# Antibody substitutions against a Flammeovirga muconolactone isomerase domain

A surface that mixes carboxylates with aromatic rings and exposed backbone poses a chemical problem: a binder must cover the nonpolar groups while compensating the polar ones for the water they lose. Such a site lies on the muconolactone isomerase domain-containing protein of Flammeovirga, approached here with an antibody Fv. Every structure and binding effect described is computed, not measured.

Target sequence: MKFIVEIILPEVLDQELIDLLPSQYQEIGEMMNEGIISSFMLSDNAQRAWITIDATSEEEVDNILAAFKLYDFVDMKIMELSIAEMASPTVPTFSLN

Starting Fv: VH: EVQLQQSGAELVRPGALVKLSCKASGFTRSPRSFHWVKQRPEQGLEWIGWIIPKTGKTIYDPRFRGKASITADTSSNTAYLQLSSLTSEDAAVYYCATRVGGRRFLLEYWGQGTTLTVSA VL: DIQMTQSPSSLFASLGGKVTITCKASQDIDDLLAWFQHKPGKGPRLLIHYADRLEPGIPSRFSGSGSGRDYSFSISNLEPEDIATYYCLQHYNGPTFGGGTKLEIK

Co-folded model of the target and the binder:
Amino acid sequence: MKFIVEIILPEVLDQELIDLLPSQYQEIGEMMNEGIISSFMLSDNAQRAWITIDATSEEEVDNILAAFKLYDFVDMKIMELSIAEMASPTVPTFSLN
Amino acid sequence: EVQLQQSGAELVRPGALVKLSCKASGFTRSPRSFHWVKQRPEQGLEWIGWIIPKTGKTIYDPRFRGKASITADTSSNTAYLQLSSLTSEDAAVYYCATRVGGRRFLLEYWGQGTTLTVSA
Amino acid sequence: DIQMTQSPSSLFASLGGKVTITCKASQDIDDLLAWFQHKPGKGPRLLIHYADRLEPGIPSRFSGSGSGRDYSFSISNLEPEDIATYYCLQHYNGPTFGGGTKLEIK
């Protein structure tokens, strides 16, 4: 099953939370390379982020999220998805005559 | 079974200090946070603050800064609420609570409450 | 901070009936709203989170709805065990509670 997680940062970020952001971003990248996280999206104002996770239950998703450096500083809304498709890169084939 | 067992009722004098406790049991993982909530008759529920036991980090509602001090003992899965310079305004039922999942302020499991009485 | 205005403050209802309680937030809270049942001598019991998601083990006669700033909670087919005080809680930031609704059944 696929889940989307909406991560909601506080309106006012204290310095401790700001200091965690670079390492959290690196950790998300590592989880994407490992296939744990299938996508990552960040809002223009950086107050919302979305990730998708393949898991068997919401409890499994929460266990994965519990390893996040931000886990105790943000709110995370978990929703199961019935449909989740990503556009694949299309490589057009051009031939010049 | 998931349980939060709070310490018994307290009767204290004005100006005194009291320390209330909340022990967690039955959790598959130690609680990641403890919250404290105050309830006075006719005034509803007021969030006092929380602690992350692993780091000792606390956050308090501004109305309780200087009044409340929250600590935790990870080895016993116990959180504490210390209230200082007690007045009649501090007489209340105090609850502890924990969160579940990624909702740091969702108070899912609650203790039974501890009644604090401040005598004249 | 976010103020929660809960109404009504008390209700009388008949067994088997239906009641509805509302909470209004002073700002948009992104559905981060929960409903609790509180009986004397016990800690509050979580019934609903994310505005409309029933907790495991809670009867389906309890329901929640709403979005943005305006939220509702309903109990249908009222039973004697439903006599309690009910609270909403926003958990968008430092949590705040509604003033509570005392439900009595005639």

HC and LC mark the antibody's heavy and light chains, each numbered sequentially. The working design is the best so far, initially the starting Fv, and each mutant is built on it and compared with it.

## HC R32Y and HC G102R

It seems from the prediction that HC R32Y with HC G102R is unfavorable to binding. In CDR-H1, HC R32 rests against target Y71 and pairs with target D72, while in CDR-H3 the HC G102 backbone hydrogen-bonds to target D62, Y71 and M76. The mutant cannot be placed reliably, so lost charge and a crowded loop are only possible causes.

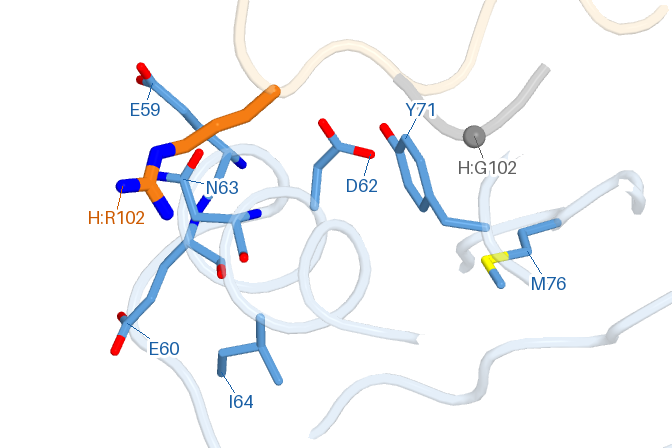
HC G102R is overlaid on the earlier pose, with the old residue gray, the new orange, and target residues, including D62, Y71 and M76, blue. These views use one predicted model apiece and draw its polar contacts as dashes; a bond that most other predictions lack is treated as absent in the text.

## HC R29L and HC G102R

Relative to the working design, the mutant with HC R29L and HC G102R is predicted to bind worse. Leucine cannot reproduce the CDR-H1 arginine's salt bridge to target D62 or its hydrogen bond to target N63. The glycine is also replaced, and the uncertain geometry leaves either substitution suspect.

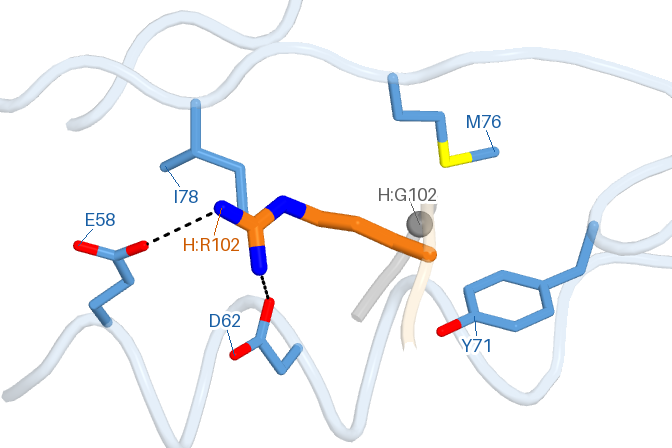
HC G102R is shown with target E58, D62, Y71, M76 and I78.

## LC Y50V

Predicted binding after LC Y50V is about the same. In CDR-L2, valine keeps the tyrosine's contact with target K77 but loses its hydrogen bond to the target M76 backbone, while HC R32 gains one to the target A66 backbone. The phenol appears dispensable, though the substitution is not kept.

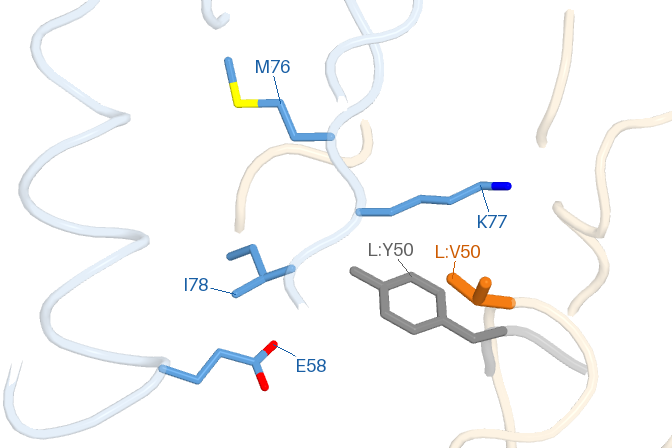
LC Y50V is shown with target E58, M76, K77 and I78.

## HC R32K and HC G102F

With HC R32K and HC G102F modifying the binder, its computed affinity falls. Lysine preserves the charge that faces target D72, although with different hydrogen-bonding geometry, and phenylalanine adds bulk where the loop meets target M76. No dependable structure emerges to distinguish these effects.

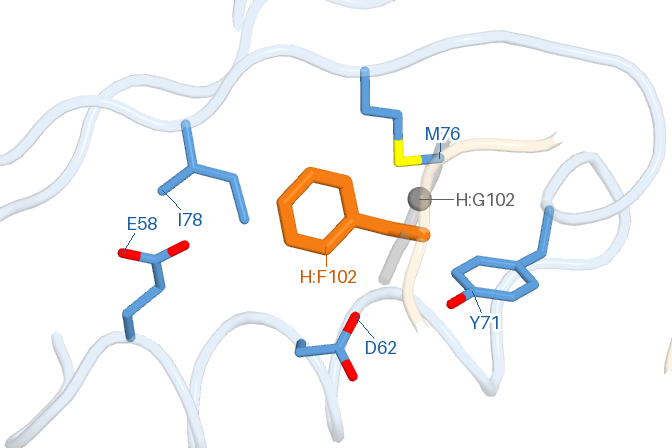
HC G102F is shown with target D62, Y71 and M76.

## HC R104Y and LC R53F

Were the binder to take on HC R104Y and LC R53F, the expected result would be a loss of binding. HC R104 lies along target F73 and V74 and pairs with target D75, while LC R53 hydrogen-bonds to the target I78 backbone. Neutral rings presumably replace these polar contacts poorly, but their placement is unresolved.

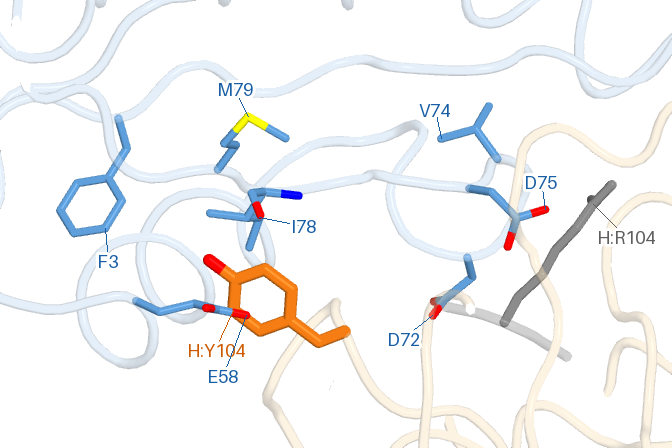
HC R104Y is overlaid on the earlier pose with target D72, V74 and D75.

## HC R32M and HC R104H

In the model, HC R32M with HC R104H seems unfavorable to binding. The arginines pair with target D72 and D75 respectively, whereas methionine is neutral and histidine mostly so. Lost charge complementarity is a reasonable inference, without a trustworthy complex to confirm it.

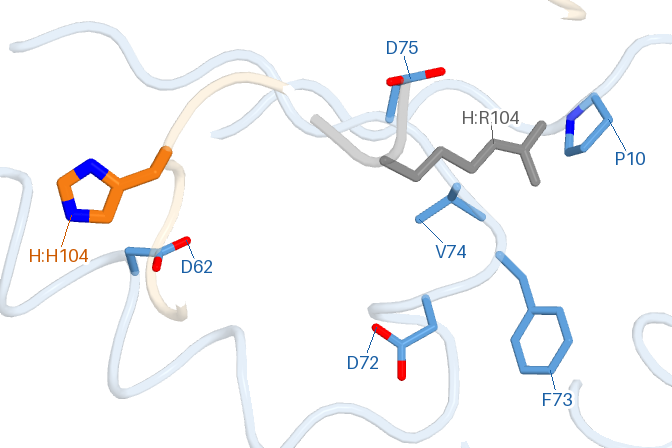
HC R104H is overlaid on the earlier pose with target D72 through D75.

## HC I52L and HC R103F

Compared with the working design, the mutant with HC I52L and HC R103F is predicted to bind better. In CDR-H2, leucine touches target D72 as isoleucine does. HC R103 only grazes the target, whereas phenylalanine lies against its strand at D75, M76 and K77, plausibly covering the nonpolar portions. Some contacts lapse, including that of LC L32 with target D75. Neither substitution is tested alone, and both enter the working design.

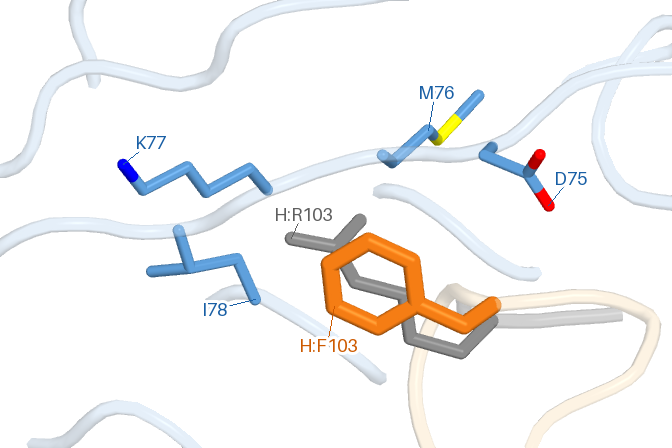
HC R103F is shown with target D75 through I78.

## HC R29F and HC F103R

Modelled binding after HC R29F and HC F103R is far weaker. The pair removes both the arginine that meets target D62 and N63 and the ring covering the strand. Either loss could matter, and the mutant's orientation is uncertain.

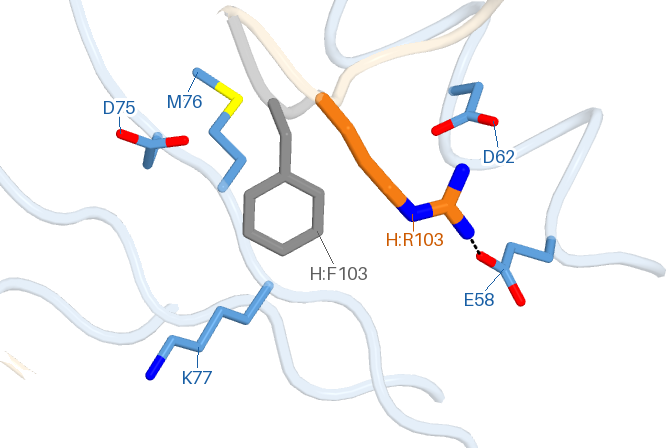
HC F103R is shown with target D75, M76 and K77.

## HC L52Y and HC R99L

When the binder is modified through HC L52Y and HC R99L, its predicted affinity falls sharply. HC R99 in CDR-H3 contacts target Y71, hydrogen-bonds to its backbone and pairs with target D72. Leucine cannot supply those polar interactions, and tyrosine may crowd the same aspartate, though the new contacts cannot be established.

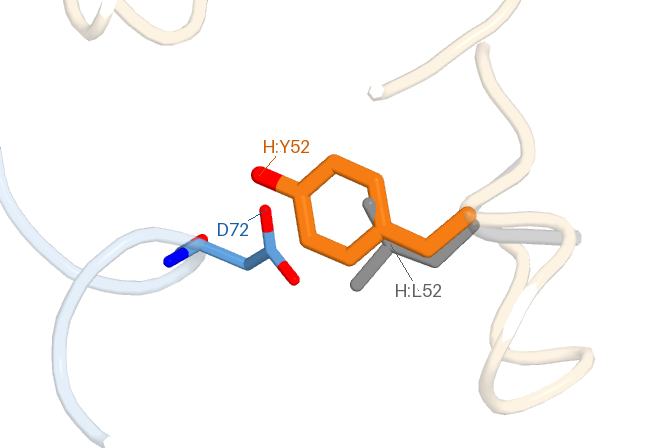
HC L52Y is overlaid on the earlier pose with target D72.

## HC R29L and HC V100W

Adopting HC R29L and HC V100W would be expected to cost binding. The arginine's links to target D62 and N63 disappear, as does the bond from HC R32 to the target A66 backbone. HC V100 only brushes target D62 and Y71, and neither new side chain finds a lasting contact, so the added hydrophobic surface apparently offers no compensation.

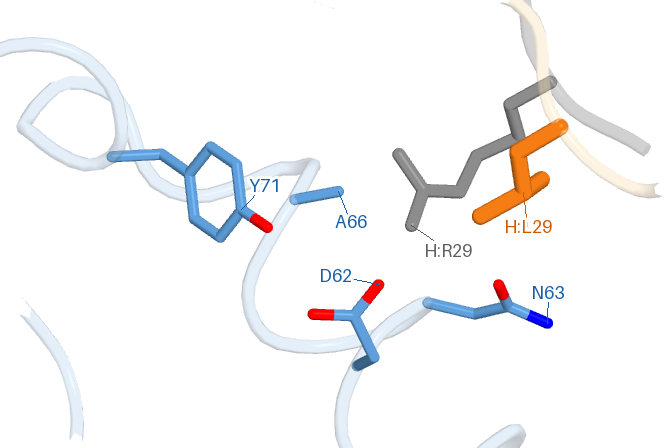
HC R29L is shown with target D62, N63, A66 and Y71.

## HC G102R and HC F103R

Placed in the working design, HC G102R and HC F103R seem strongly unfavorable to predicted binding. HC R102 makes new contacts, pairing with target E58 and lying against target D62, Y71, M76 and I78. However, HC R103 scarcely reaches the strand, HC R104 loses its salt bridge to target D75, and HC R99 loses its bond to the target Y71 backbone. Disruption along CDR-H3 may outweigh what one residue gains.

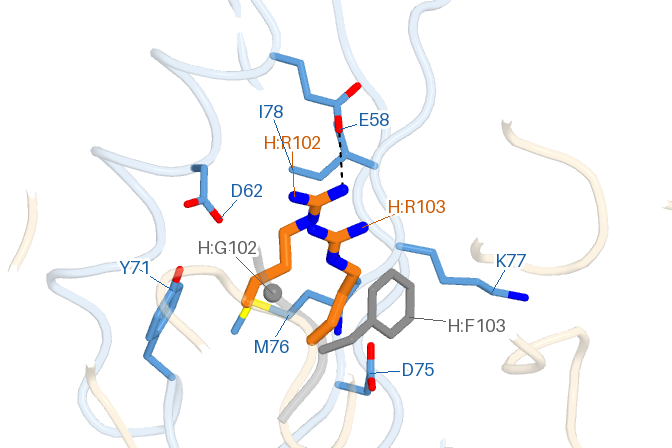
HC G102R and HC F103R are shown with target E58, D62, Y71 and D75 through I78.

## HC R29L and HC R99I

Relative to the working design, the mutant with HC R29L and HC R99I is predicted to bind far worse. Hydrocarbon replaces the cationic partners of target D62 and D72. No reliable arrangement is found, but leaving those carboxylates less well compensated is a plausible cost.

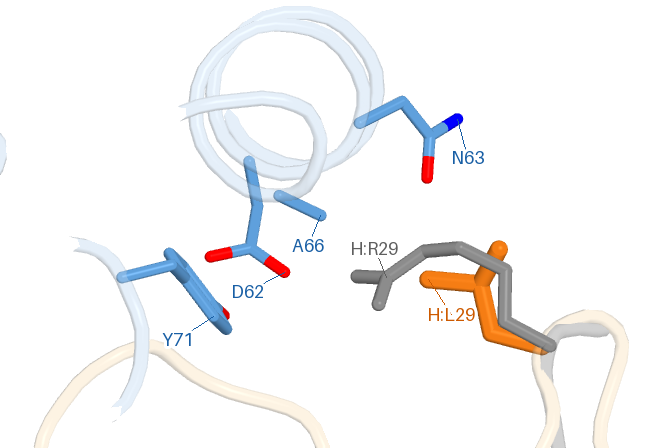
HC R29L is overlaid on the earlier pose with target D62, N63, A66 and Y71.

## LC H91R

Computed binding after LC H91R is weaker. In CDR-L3, arginine turns a marginal contact with target D75 into a salt bridge. Meanwhile HC R99 loses its hold on target Y71, and HC R32 its bond to target A66. A second arginine on this aspartate may shift the Fv at the heavy chain's expense.

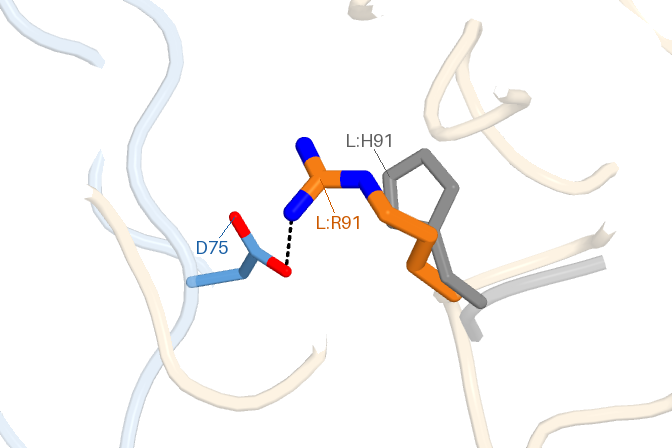
LC H91R is shown with target D75.

## HC F103R and LC L32M

Modified through HC F103R and LC L32M, the binder loses predicted affinity. Arginine trades the ring's strand packing for glancing contacts. In CDR-L1, methionine only skims target I8 and D75, much as leucine skims the latter. Loss of the ring is the likelier cause, although it is not isolated.

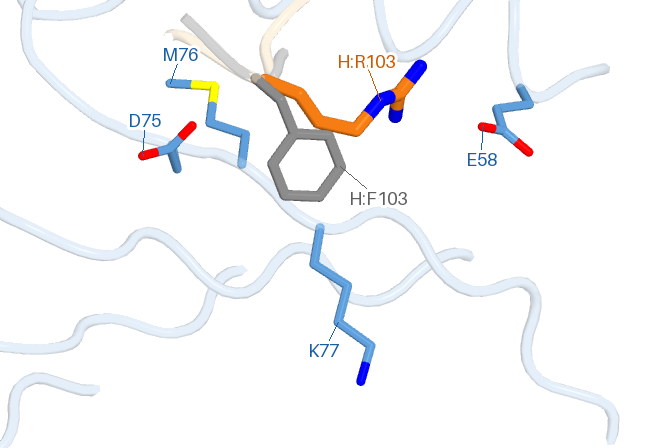
HC F103R is shown with target E58, D75, M76 and K77.

## HC V100R

Were the binder to take on HC V100R, the predicted result would be improved binding. Valine's contacts are marginal and arginine makes no persistent one. Elsewhere, HC R104 gains a hydrogen bond to the target V74 backbone and HC K57 loses a salt bridge to target D14. These contacts do not clearly explain the gain, though longer-range attraction to the acidic surface might. The substitution is carried forward.

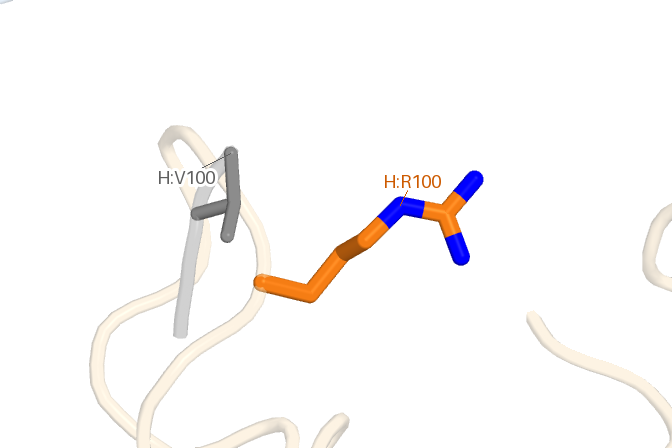
HC V100R is shown with no target residue close enough to draw.

## LC L32M and LC Y50N

It seems that LC L32M with LC Y50N is favorable to modelled binding. Methionine now settles against target I8, D75 and K77, where leucine makes little contact, perhaps because its flexible chain reaches farther. Asparagine retains the tyrosine's packing and hydrogen bond with target K77. A few CDR-H3 contacts recede, including that of HC F103 with target M76. The gain belongs to the pair, and both are kept.

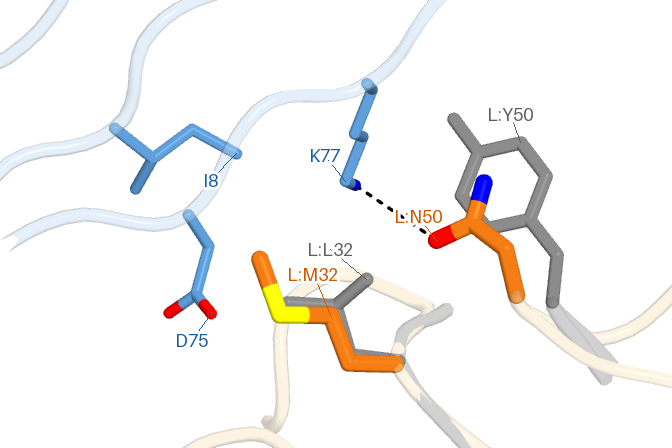
LC L32M and LC Y50N are shown with target I8, D75 and K77.

## HC L52N

Expected binding after HC L52N is about the same. Asparagine stays against target D72 and adds a hydrogen bond, but HC R32 loses its salt bridge to that residue. One polar partner seems to replace another, and the working design retains leucine.

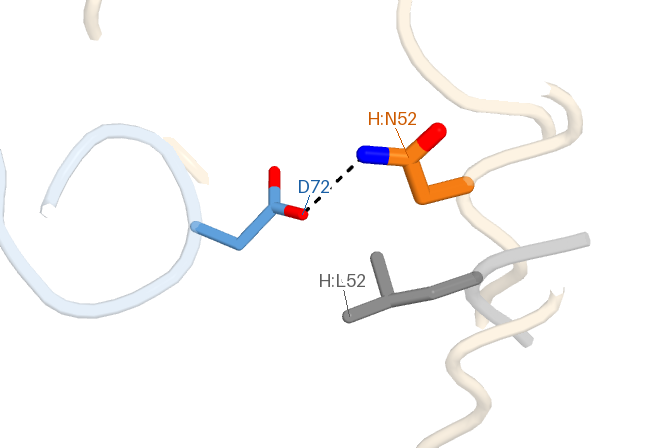
HC L52N is shown with target D72.

## HC G102A and HC F103V

Against the working design, the mutant with HC G102A and HC F103V is computed to bind far worse. Alanine preserves the backbone bond to target M76 and even adds contacts with target D62 and Y71. Valine, however, loses the ring's contact with target K77, LC N50 loses its hydrogen bond there, and LC M32 leaves target I8. Poorer coverage of the strands may be responsible, through either substitution.

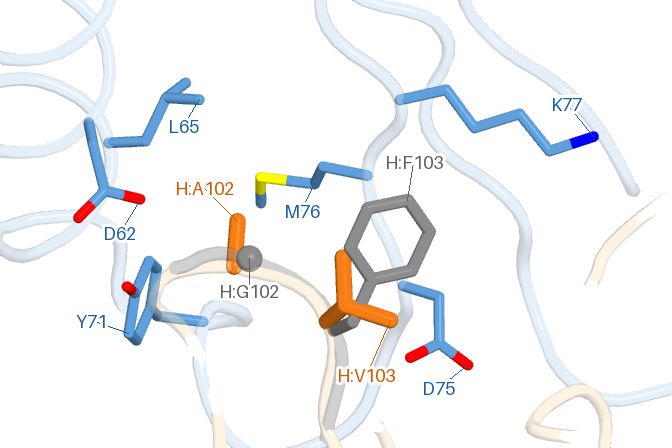
HC G102A and HC F103V are shown with target D62, Y71, D75, M76 and K77.

## The combination of HC I52L, V100R and R103F with LC L32M and Y50N

The best design carries these five substitutions. Its interface is modelled with confidence, and it is predicted to bind far better than the starting Fv.

Final Fv: VH: EVQLQQSGAELVRPGALVKLSCKASGFTRSPRSFHWVKQRPEQGLEWIGWILPKTGKTIYDPRFRGKASITADTSSNTAYLQLSSLTSEDAAVYYCATRRGGFRFLLEYWGQGTTLTVSA VL: DIQMTQSPSSLFASLGGKVTITCKASQDIDDMLAWFQHKPGKGPRLLIHNADRLEPGIPSRFSGSGSGRDYSFSISNLEPEDIATYYCLQHYNGPTFGGGTKLEIK

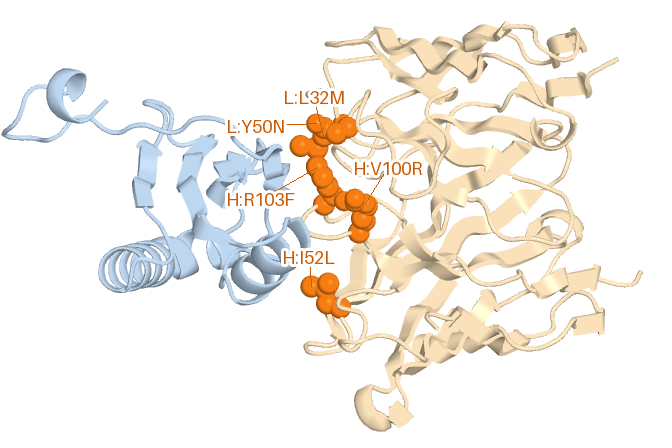
The final complex is shown with the target pale blue, the binder pale orange and the substituted side chains as orange spheres.

The predictions favor cationic partners for the target's acids: HC R32 and HC R99 at target D72, both also resting on target Y71, HC R104 at target D75, and HC K57 at target D14 and E16. They favor arginine at HC 100 and keeping HC R29, although neither has a steady contact in the final complex. Along the target's strands, the preferred combination is HC G102 bonding backbone to backbone with target M76, HC F103 against target K77, and flexible LC M32 reaching target I8, with LC N50 and LC D30 giving target K77 polar partners. HC 52 and LC 50 tolerate both polar and aliphatic side chains.

The predictions disfavor replacing HC R29, R32, R99 or R104, enlarging HC G102, or removing the HC F103 ring, though all of this evidence comes from paired substitutions. They also disfavor arginine at LC 91, where a new salt bridge comes at the cost of established contacts around target Y71.